Biochemist: The target is a Bacillota protein containing an FeS cluster biogenesis domain, and our sequence may be just one domain of it. The binder is a nanobody.

Target: MVVPQVDLQVNLSEQALEYIKEHGGILTLDEAPQTGCCTNIVFIGAHSGKPEEEGYFGVKEQDEILIYYDPYVIKKDKHYEVVLEGILKWQTLRVY

Starting nanobody: QVQLVESGGGLVQPGGSLRLSCAASGFTDEIIRMAWFRQAPGKEREGVSWLRTYSGRTTYVDSVKDRFTISRHNANNTVYLQMNMLKPEDTAIYYCAALVLTDGYDYGDEFDYWGQGTQVTVSS

A model of the two together, with the target as the first chain:
């Protein structure tokens, strides 16, 4: 199976990196959940852990973690930033 | 040369079923998304169901959840819409649409290719 060639450019904030390391050392960048049907404008979401289906994801080792990313939604030449937002049990990873 | 052809529309009674097909031909670029849209008389076209071909992930508009199923044969570029428990409000022209992978990976909110549509009429 051929995965589209895309060079992921991502920076992790210190807080996001610590969070990911504490939750298994794996980050997934995937399409954020859609609230409705059927637009081709998609947003990128982040979560700790592997994607539910790995077969088409790219994998990159960076900052001592593994990053899975969806090559069909990652834009060429865009720099992404992953940050940790929220407090305590309401913390979540965000992609900018 | 690139073509999407819908089939399977028709007249059916409330509670009935229909299966729509959309055959894609002539594509040299990878199709990455396929969708069904519908347009009822006097209304704007609305999305019905969406399939991501590379993952198999599907999305449905709330009004058709649990009644409609989008699917694809992996060996060809044919997408189906199984429509069960049909209601009069499902009456519409149903369109197949496709999005292809581009070098820029920068997609607008519209699909690149559209079929000519197939009429579904649900009436007693």

Where is the site?

Structural biologist: Mostly on target loops around Cys37 to Val42 and Asp70 to Lys76, plus Pro4, Tyr56 and the acidic strand residues Asp30 and Glu31. Numbering is sequential along each chain, with no antibody scheme. Every structure and outcome here is computed, not measured in an assay.

Biochemist: Each substitution is in the nanobody, and each mutant is compared with the current lead, initially the starting design. Does predicted binding drop with Tyr54Arg/Leu101Tyr/Thr102Val?

Structural biologist: Yes, sharply. Tyr54 in CDR2 lay against target Tyr56 and Tyr72, and Leu101 in CDR3 against target Pro4, while Thr102 had no stable partner. The mutant cannot be placed reliably, so lost packing is only a guess.

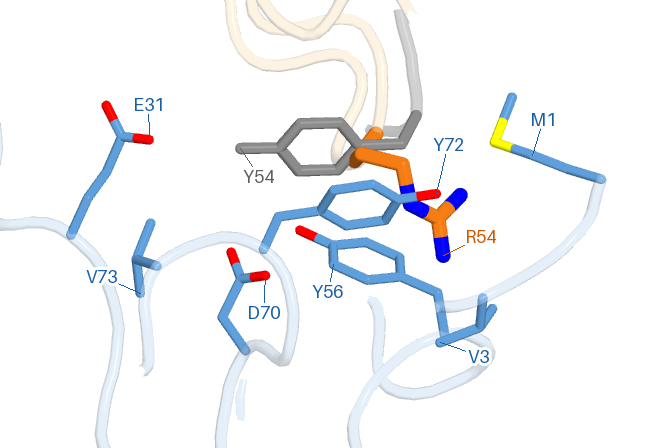
Tyr54Arg near target Tyr56 and Tyr72, with the old side chain gray, the new one orange and target residues blue. Each close-up shows one of several predicted models, with close polar atoms joined by dashes; the text follows the consensus of the predictions, so the two can differ.

Biochemist: Is Arg57Gln/Thr59Ala/Leu101Ile bad news?

Structural biologist: Yes, predicted binding suffers. In CDR2, Arg57 formed a salt bridge with target Asp30, which neutral glutamine cannot do, and Thr59 touched target Cys37. The new pose is too uncertain to apportion blame.

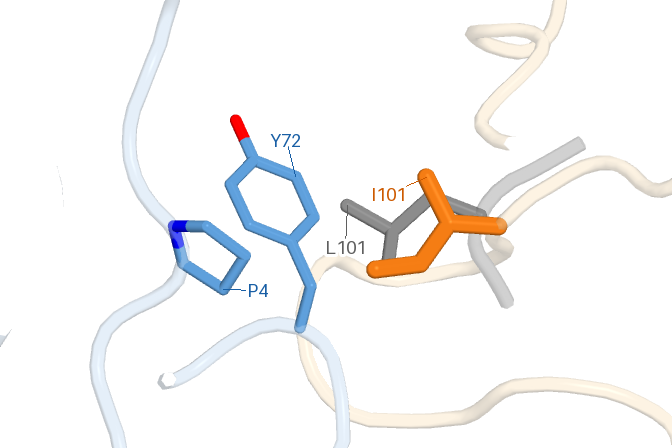
Leu101Ile near target Pro4 and Tyr72.

Biochemist: Does Trp50Leu/Tyr105Arg/Gly108Asp make the nanobody stick better?

Structural biologist: Yes, predicted binding improves, making this the current lead. In CDR2, Trp50 covered target Gln34, Cys38 and Thr39; the smaller leucine keeps only Cys38. In CDR3, position 105 leaves target Pro4 to graze Lys75, and 108 still just brushes target Asn40 and Ile41. These contacts don't explain the gain.

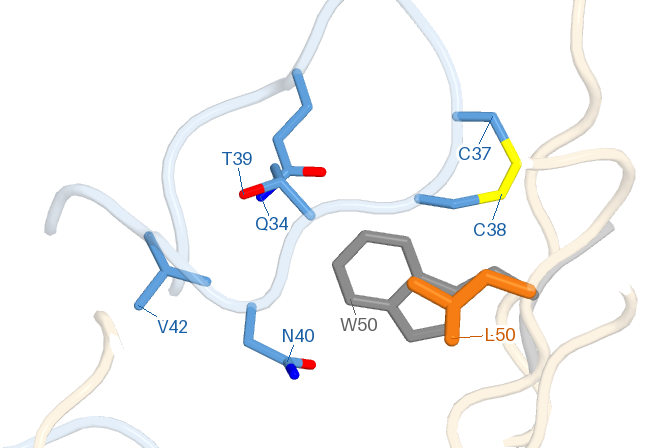
Trp50Leu near target Gln34, Cys38 and Thr39.

Biochemist: Does Arg33Trp/Arg105Lys tighten or loosen the modelled complex?

Structural biologist: It loosens it. Arg33 in CDR1 hydrogen-bonded to target Asn40, including its backbone, whereas tryptophan merely rests on Asn40 and Val42. Lys105 grazes target Lys75 as arginine did. The lost hydrogen bonds are a plausible cause, though two other binder residues, Glu30 and Leu99, also lose contacts.

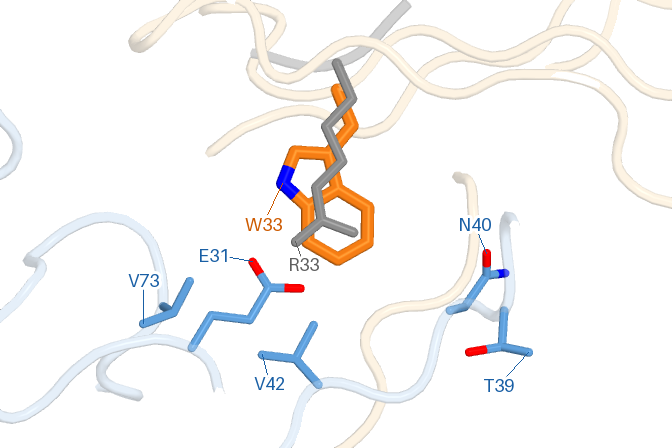
Arg33Trp near target Asn40 and Val42.

Biochemist: Evaluate Leu50Tyr/Arg52Tyr: better, worse or equivalent?

Structural biologist: A worse binder, by prediction. Tyr50 adds contact with target Thr39, and Tyr52 in CDR2 hydrogen-bonds to that residue's backbone, but Arg52's salt bridge to target Glu31 disappears. The new contacts may not make up for that charge pair.

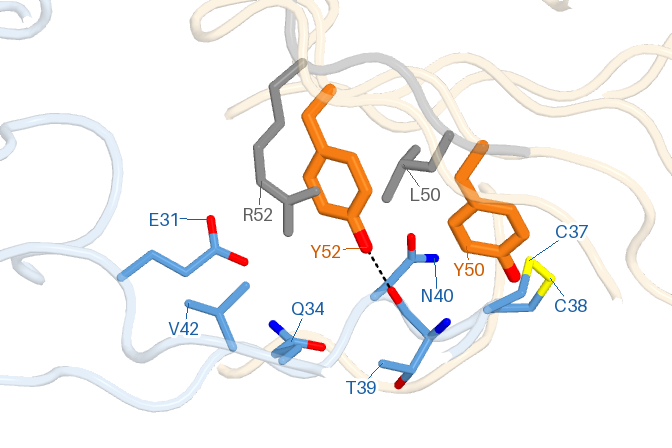
Leu50Tyr/Arg52Tyr near target Glu31, Cys38 and Thr39.

Biochemist: Is Leu101Asp/Glu110Val expected to increase affinity?

Structural biologist: No, a decrease is expected. Val110 in CDR3 gains a backbone hydrogen bond to target Asn40, but Asp101 only skims target Pro4, where leucine packed. A carboxylate is probably a poor partner for that nonpolar ring.

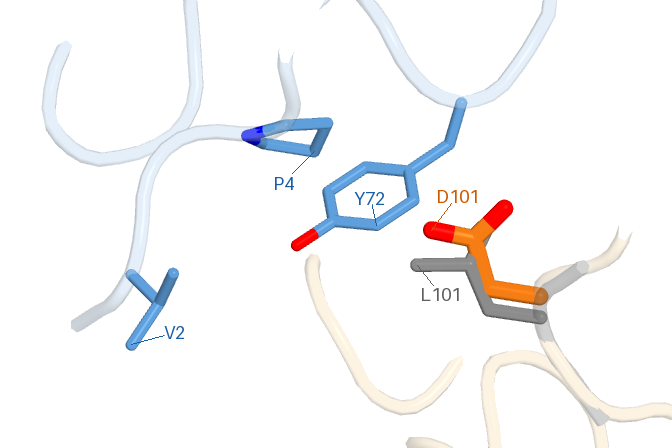
Leu101Asp near target Pro4 and Tyr72.

Biochemist: Judge Leu99Glu/Phe111Met: does predicted binding drop?

Structural biologist: Yes, it drops. Both CDR3 residues sat against target Asn40; glutamate loses steady contact and methionine hardly reaches it. The pose shifts, and Arg33 loses its Asn40 hydrogen bonds. New links from Arg105 to the target backbone and Asp109 to target Lys75 apparently don't compensate.

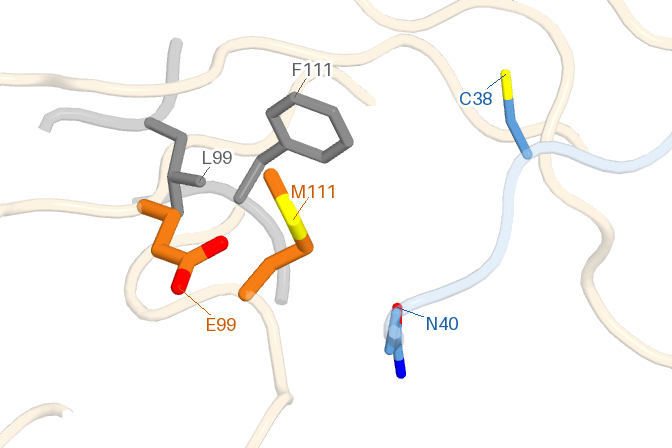
Leu99Glu/Phe111Met near target Cys38 and Asn40.

Biochemist: Would Arg52Lys/Tyr54Phe be bad news?

Structural biologist: Yes, the predicted binding weakens. Lysine keeps the salt bridge to target Glu31, and phenylalanine still meets target Tyr56 and Tyr72, so the contacts offer no clear explanation. Arginine's shape or tyrosine's hydroxyl might matter.

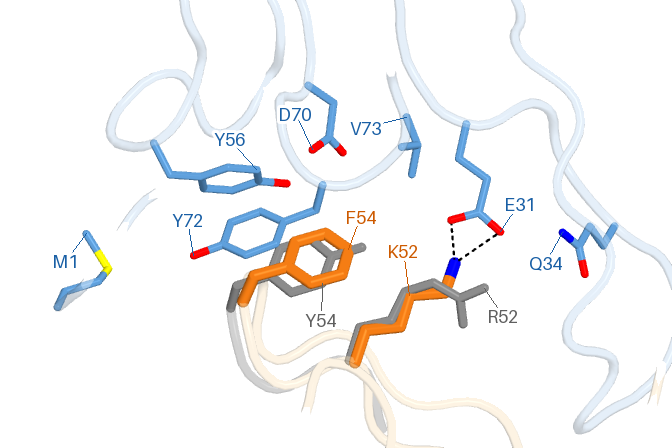
Arg52Lys/Tyr54Phe near target Glu31, Tyr56 and Tyr72.

Biochemist: Does Tyr54Glu/Tyr107Ser help it stick?

Structural biologist: No, it makes predicted binding worse. Glu54 still touches both target tyrosines but brings a negative charge close to target Asp70, suggesting repulsion. In CDR3, position 107 swaps faint contacts with target Asn40, Ile41 and Tyr72 for one with Lys75.

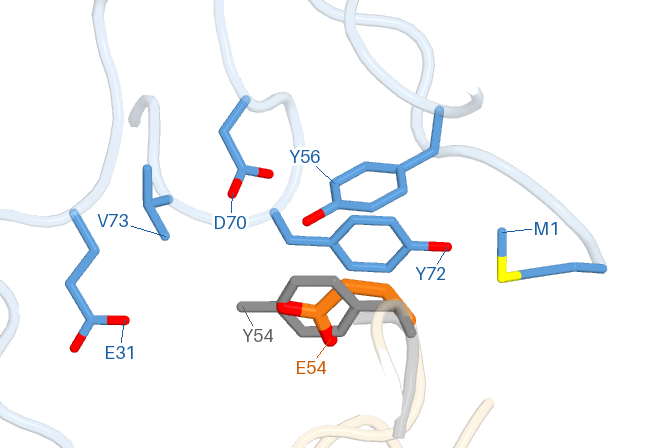
Tyr54Glu near target Tyr56, Asp70 and Tyr72.

Biochemist: In the model, does Thr59Trp/Leu101Lys tighten or loosen the complex?

Structural biologist: It loosens it greatly, leaving no trustworthy pose. Thr59 hydrogen-bonded to the backbone of target Cys37, and Leu101 lay on target Pro4. Tryptophan may crowd the cysteine loop, or lysine's charge may suit the proline poorly.

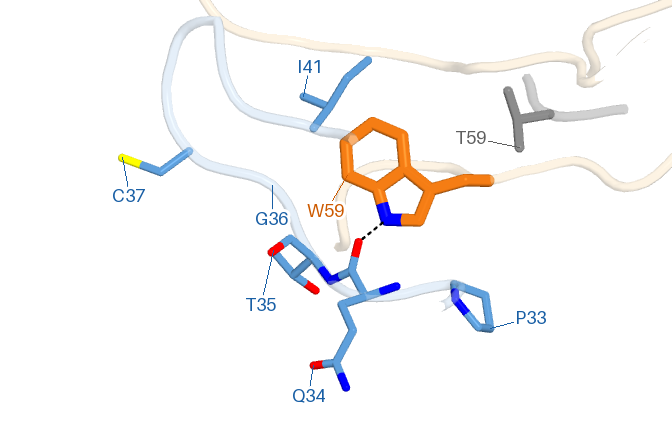
Thr59Trp near target Gln34, Gly36 and Cys37.

Biochemist: Is Leu99Ile/Phe111Tyr better, worse or equivalent?

Structural biologist: About equivalent in the prediction, so the current lead stays. Both residues retain packing on target Asn40, and Tyr111 adds contact with target Cys38, including a hydrogen bond to its backbone. Keeping an aliphatic and an aromatic side chain here seems tolerated.

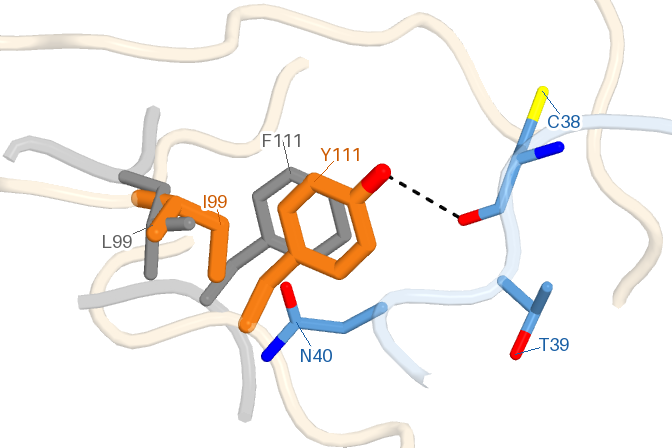
Leu99Ile/Phe111Tyr near target Cys38 and Asn40.

Biochemist: Should we expect higher affinity from Tyr54Gly/Thr59Asp/Phe111Ser?

Structural biologist: No, a large decrease is expected, and the placement is unreliable. The mutant removes the rings that met target Tyr56, Tyr72 and Asn40 and puts a charge where Thr59 bonded to target Cys37. Any of these could contribute.

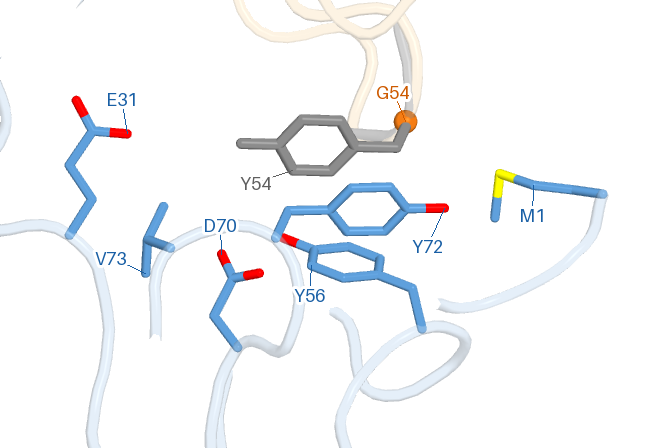
Tyr54Gly, laid onto the earlier design's pose, near target Tyr56 and Tyr72.

Biochemist: Does modelled binding fall with Arg52Tyr/Tyr54Phe/Leu101Tyr?

Structural biologist: Yes, it falls, even though Phe54 additionally reaches target Met1 and Tyr101 reaches target Tyr72. Tyr52 hydrogen-bonds to target Glu31, and Arg33 takes over the salt bridge. Binder Glu30 and Ser55 lose their contacts with the target tyrosines, so the extra packing may come at a cost elsewhere.

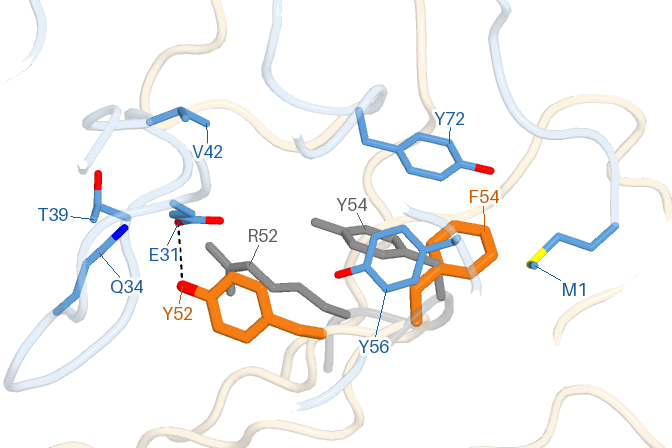
Arg52Tyr/Tyr54Phe near target Glu31, Tyr56 and Tyr72.

Biochemist: Is Tyr54Glu/Phe111Ile bad news for binding?

Structural biologist: Yes, predicted binding suffers badly, with no dependable pose. Glu54 fares worse here than when paired with Ser107, which hints that losing Phe111's ring against target Asn40 adds to the damage.

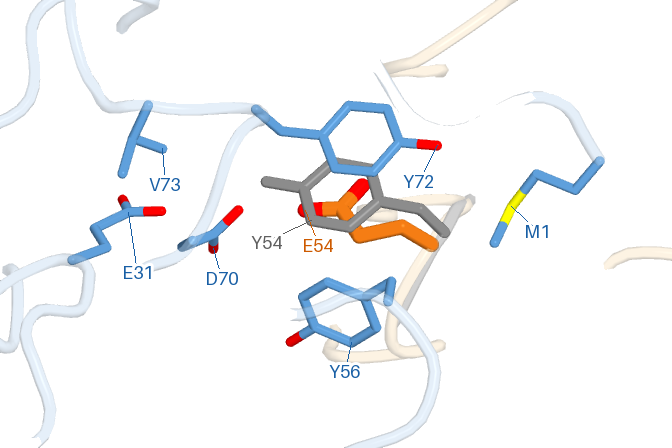
Tyr54Glu, laid onto the earlier design's pose, near target Tyr56, Asp70 and Tyr72.

Biochemist: Does Arg33Tyr/Asp106Phe give a better grip?

Structural biologist: No, predicted binding gets worse. Arg33's hydrogen bonds to target Asn40 become simple packing, as does the salt bridge from Asp106 in CDR3 to target Lys75. Phe111 also leaves Asn40. Rings seem poor replacements for these polar pairings.

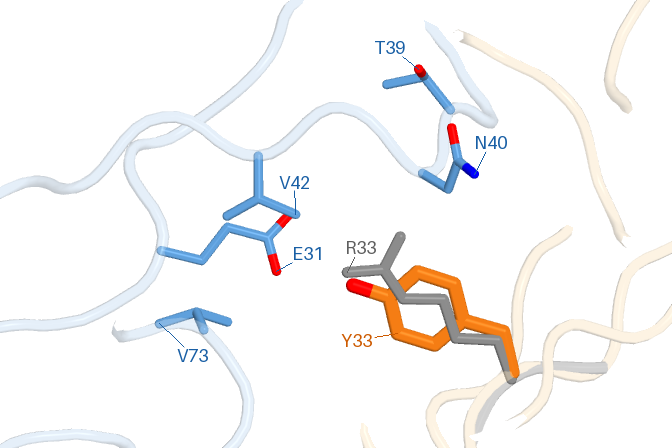
Arg33Tyr near target Asn40 and Val42.

Biochemist: Does Arg33Lys/Tyr107Phe tighten or loosen things?

Structural biologist: Neither; the modelled complex holds about as well, and the current lead stays. Lysine keeps a hydrogen bond to target Asn40, though not to its backbone. Phe107 settles against target Val42 and Val73, and Asp109 gains contacts with target Thr39 and Asn40, perhaps offsetting that loss.

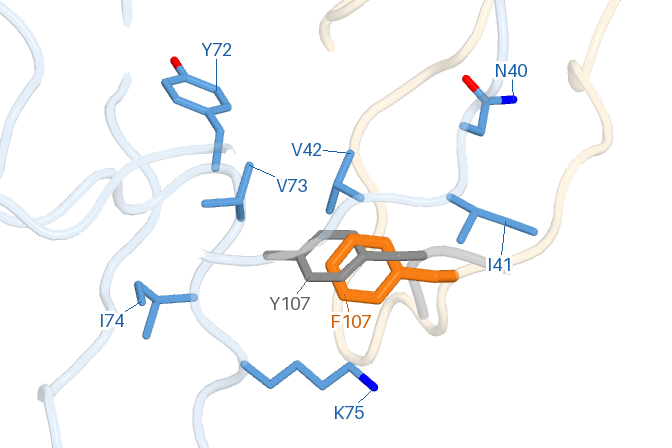
Tyr107Phe near target Val42 and Val73.

Biochemist: How does Glu30Gln/Thr59Leu rate: better, worse or equivalent?

Structural biologist: A better binder in the prediction, and now the current lead. Yet position 30 in CDR1 loses its hydrogen bond to target Tyr72, and Leu59 only grazes target Gln34 and Cys37, giving up threonine's bond. Leu101 picks up target Val2 while Leu99 leaves Asn40. Shedding negative charge near an acidic site might help, but the contacts don't account for the gain.

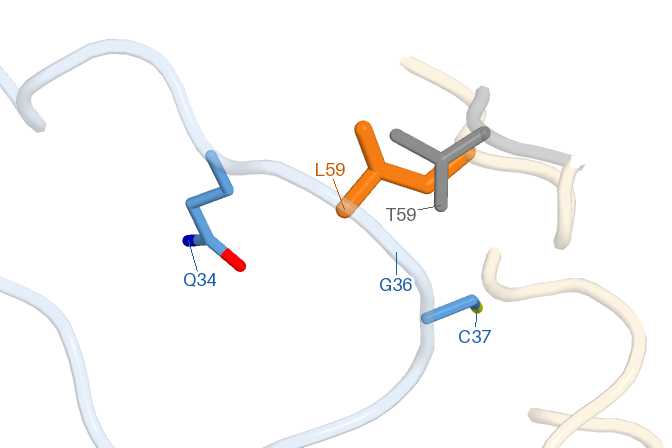
Thr59Leu near target Gln34 and Cys37.

Biochemist: Is Leu59Thr/Asp108Gly expected to raise affinity?

Structural biologist: Yes, an increase is expected, and this becomes the current lead. Both substitutions restore starting residues. Thr59 nestles against target Cys37, while Gly108 brushes target Asn40 and Ile41 as aspartate did. Arg33 rearranges, gaining a salt bridge to target Glu31, which Arg57 lets go, and moving its backbone bond from Asn40 to Thr39. That may contribute, but neither reversal is tested alone.

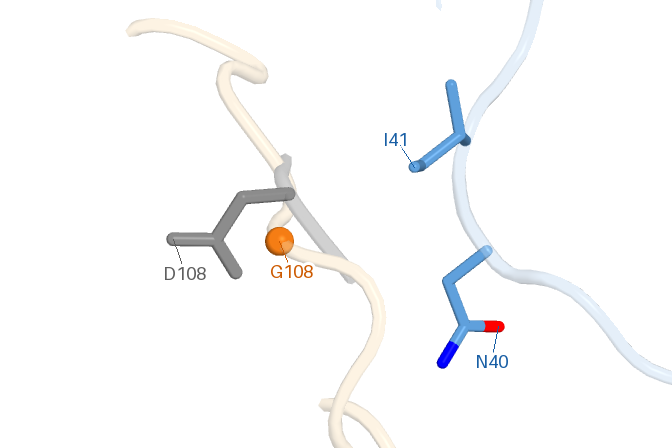
Asp108Gly near target Asn40 and Ile41.

Biochemist: Judge Arg33Lys/Leu50Phe/Arg105Pro: does predicted binding drop?

Structural biologist: Yes, steeply, and no convincing pose emerges. In the current lead, Arg105 hydrogen-bonds to the backbone of target Gln5 and Pro71 and lies along Val73 to Lys75. Proline cannot donate those bonds and restricts the loop. Disturbing Arg33's network or enlarging position 50 beside target Cys38 could also hurt.

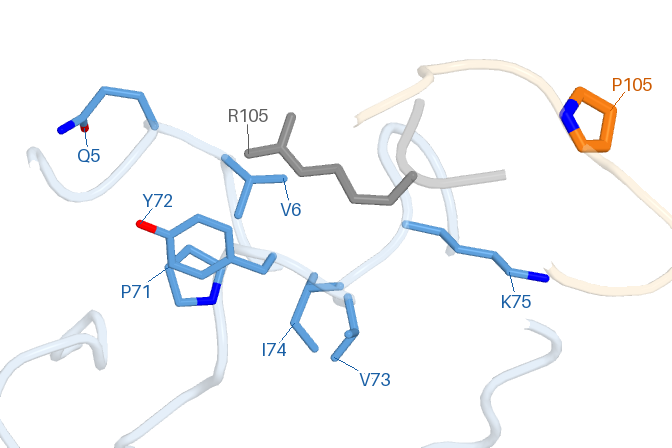
Arg105Pro, laid onto the earlier design's pose, near target Gln5, Pro71 and Lys75.

Biochemist: Which design comes out best overall?

Structural biologist: The current lead, which is the starting nanobody with Glu30Gln/Trp50Leu/Tyr105Arg. Its predicted binding is far better than the start's, and its interface is modelled confidently.

Final nanobody: QVQLVESGGGLVQPGGSLRLSCAASGFTDQIIRMAWFRQAPGKEREGVSLLRTYSGRTTYVDSVKDRFTISRHNANNTVYLQMNMLKPEDTAIYYCAALVLTDGRDYGDEFDYWGQGTQVTVSS

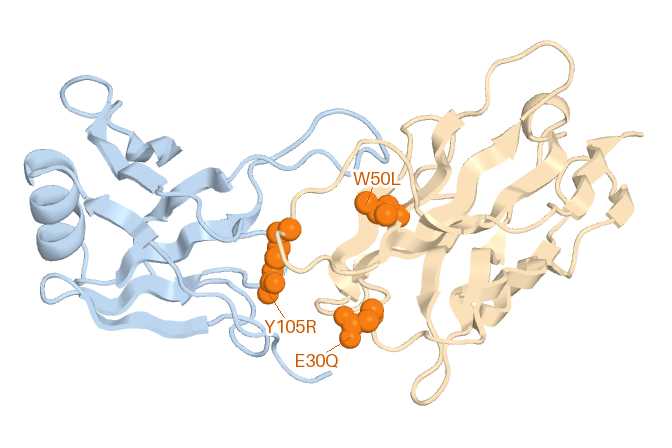
The whole final complex, with the target pale blue, the binder pale orange and side chains that differ from the start as orange spheres.

Biochemist: So what does this target want from a binder?

Structural biologist: Substitutions always came in groups, so single-position preferences are inferences. The predictions favor complementary charges: binder Arg33 and Arg52 at target Glu31, Arg57 at target Asp30 and Asp70, and Asp103 and Asp106 at target Lys76 and Lys75. They also favor long hydrogen-bond donors, with Arg33 reaching target Thr39 and Asn40, and Arg105 reaching the target backbone.

For packing, they favor Tyr54 against target Tyr56 and Tyr72, Leu101 against Pro4 and Tyr72, and modest side chains, Leu50 and Thr59, at the target's cysteines. Beside target Asn40, leucine or isoleucine at 99 and phenylalanine or tyrosine at 111 appear suitable. Binder positions 30 and 108 can do without negative charge.

They disfavor rings at 33 and 52, acids at 54 and 99, charge at 101, losing the ring at 111, and probably tryptophan at 59 or proline at 105. Extra contacts alone do not reliably improve predicted binding.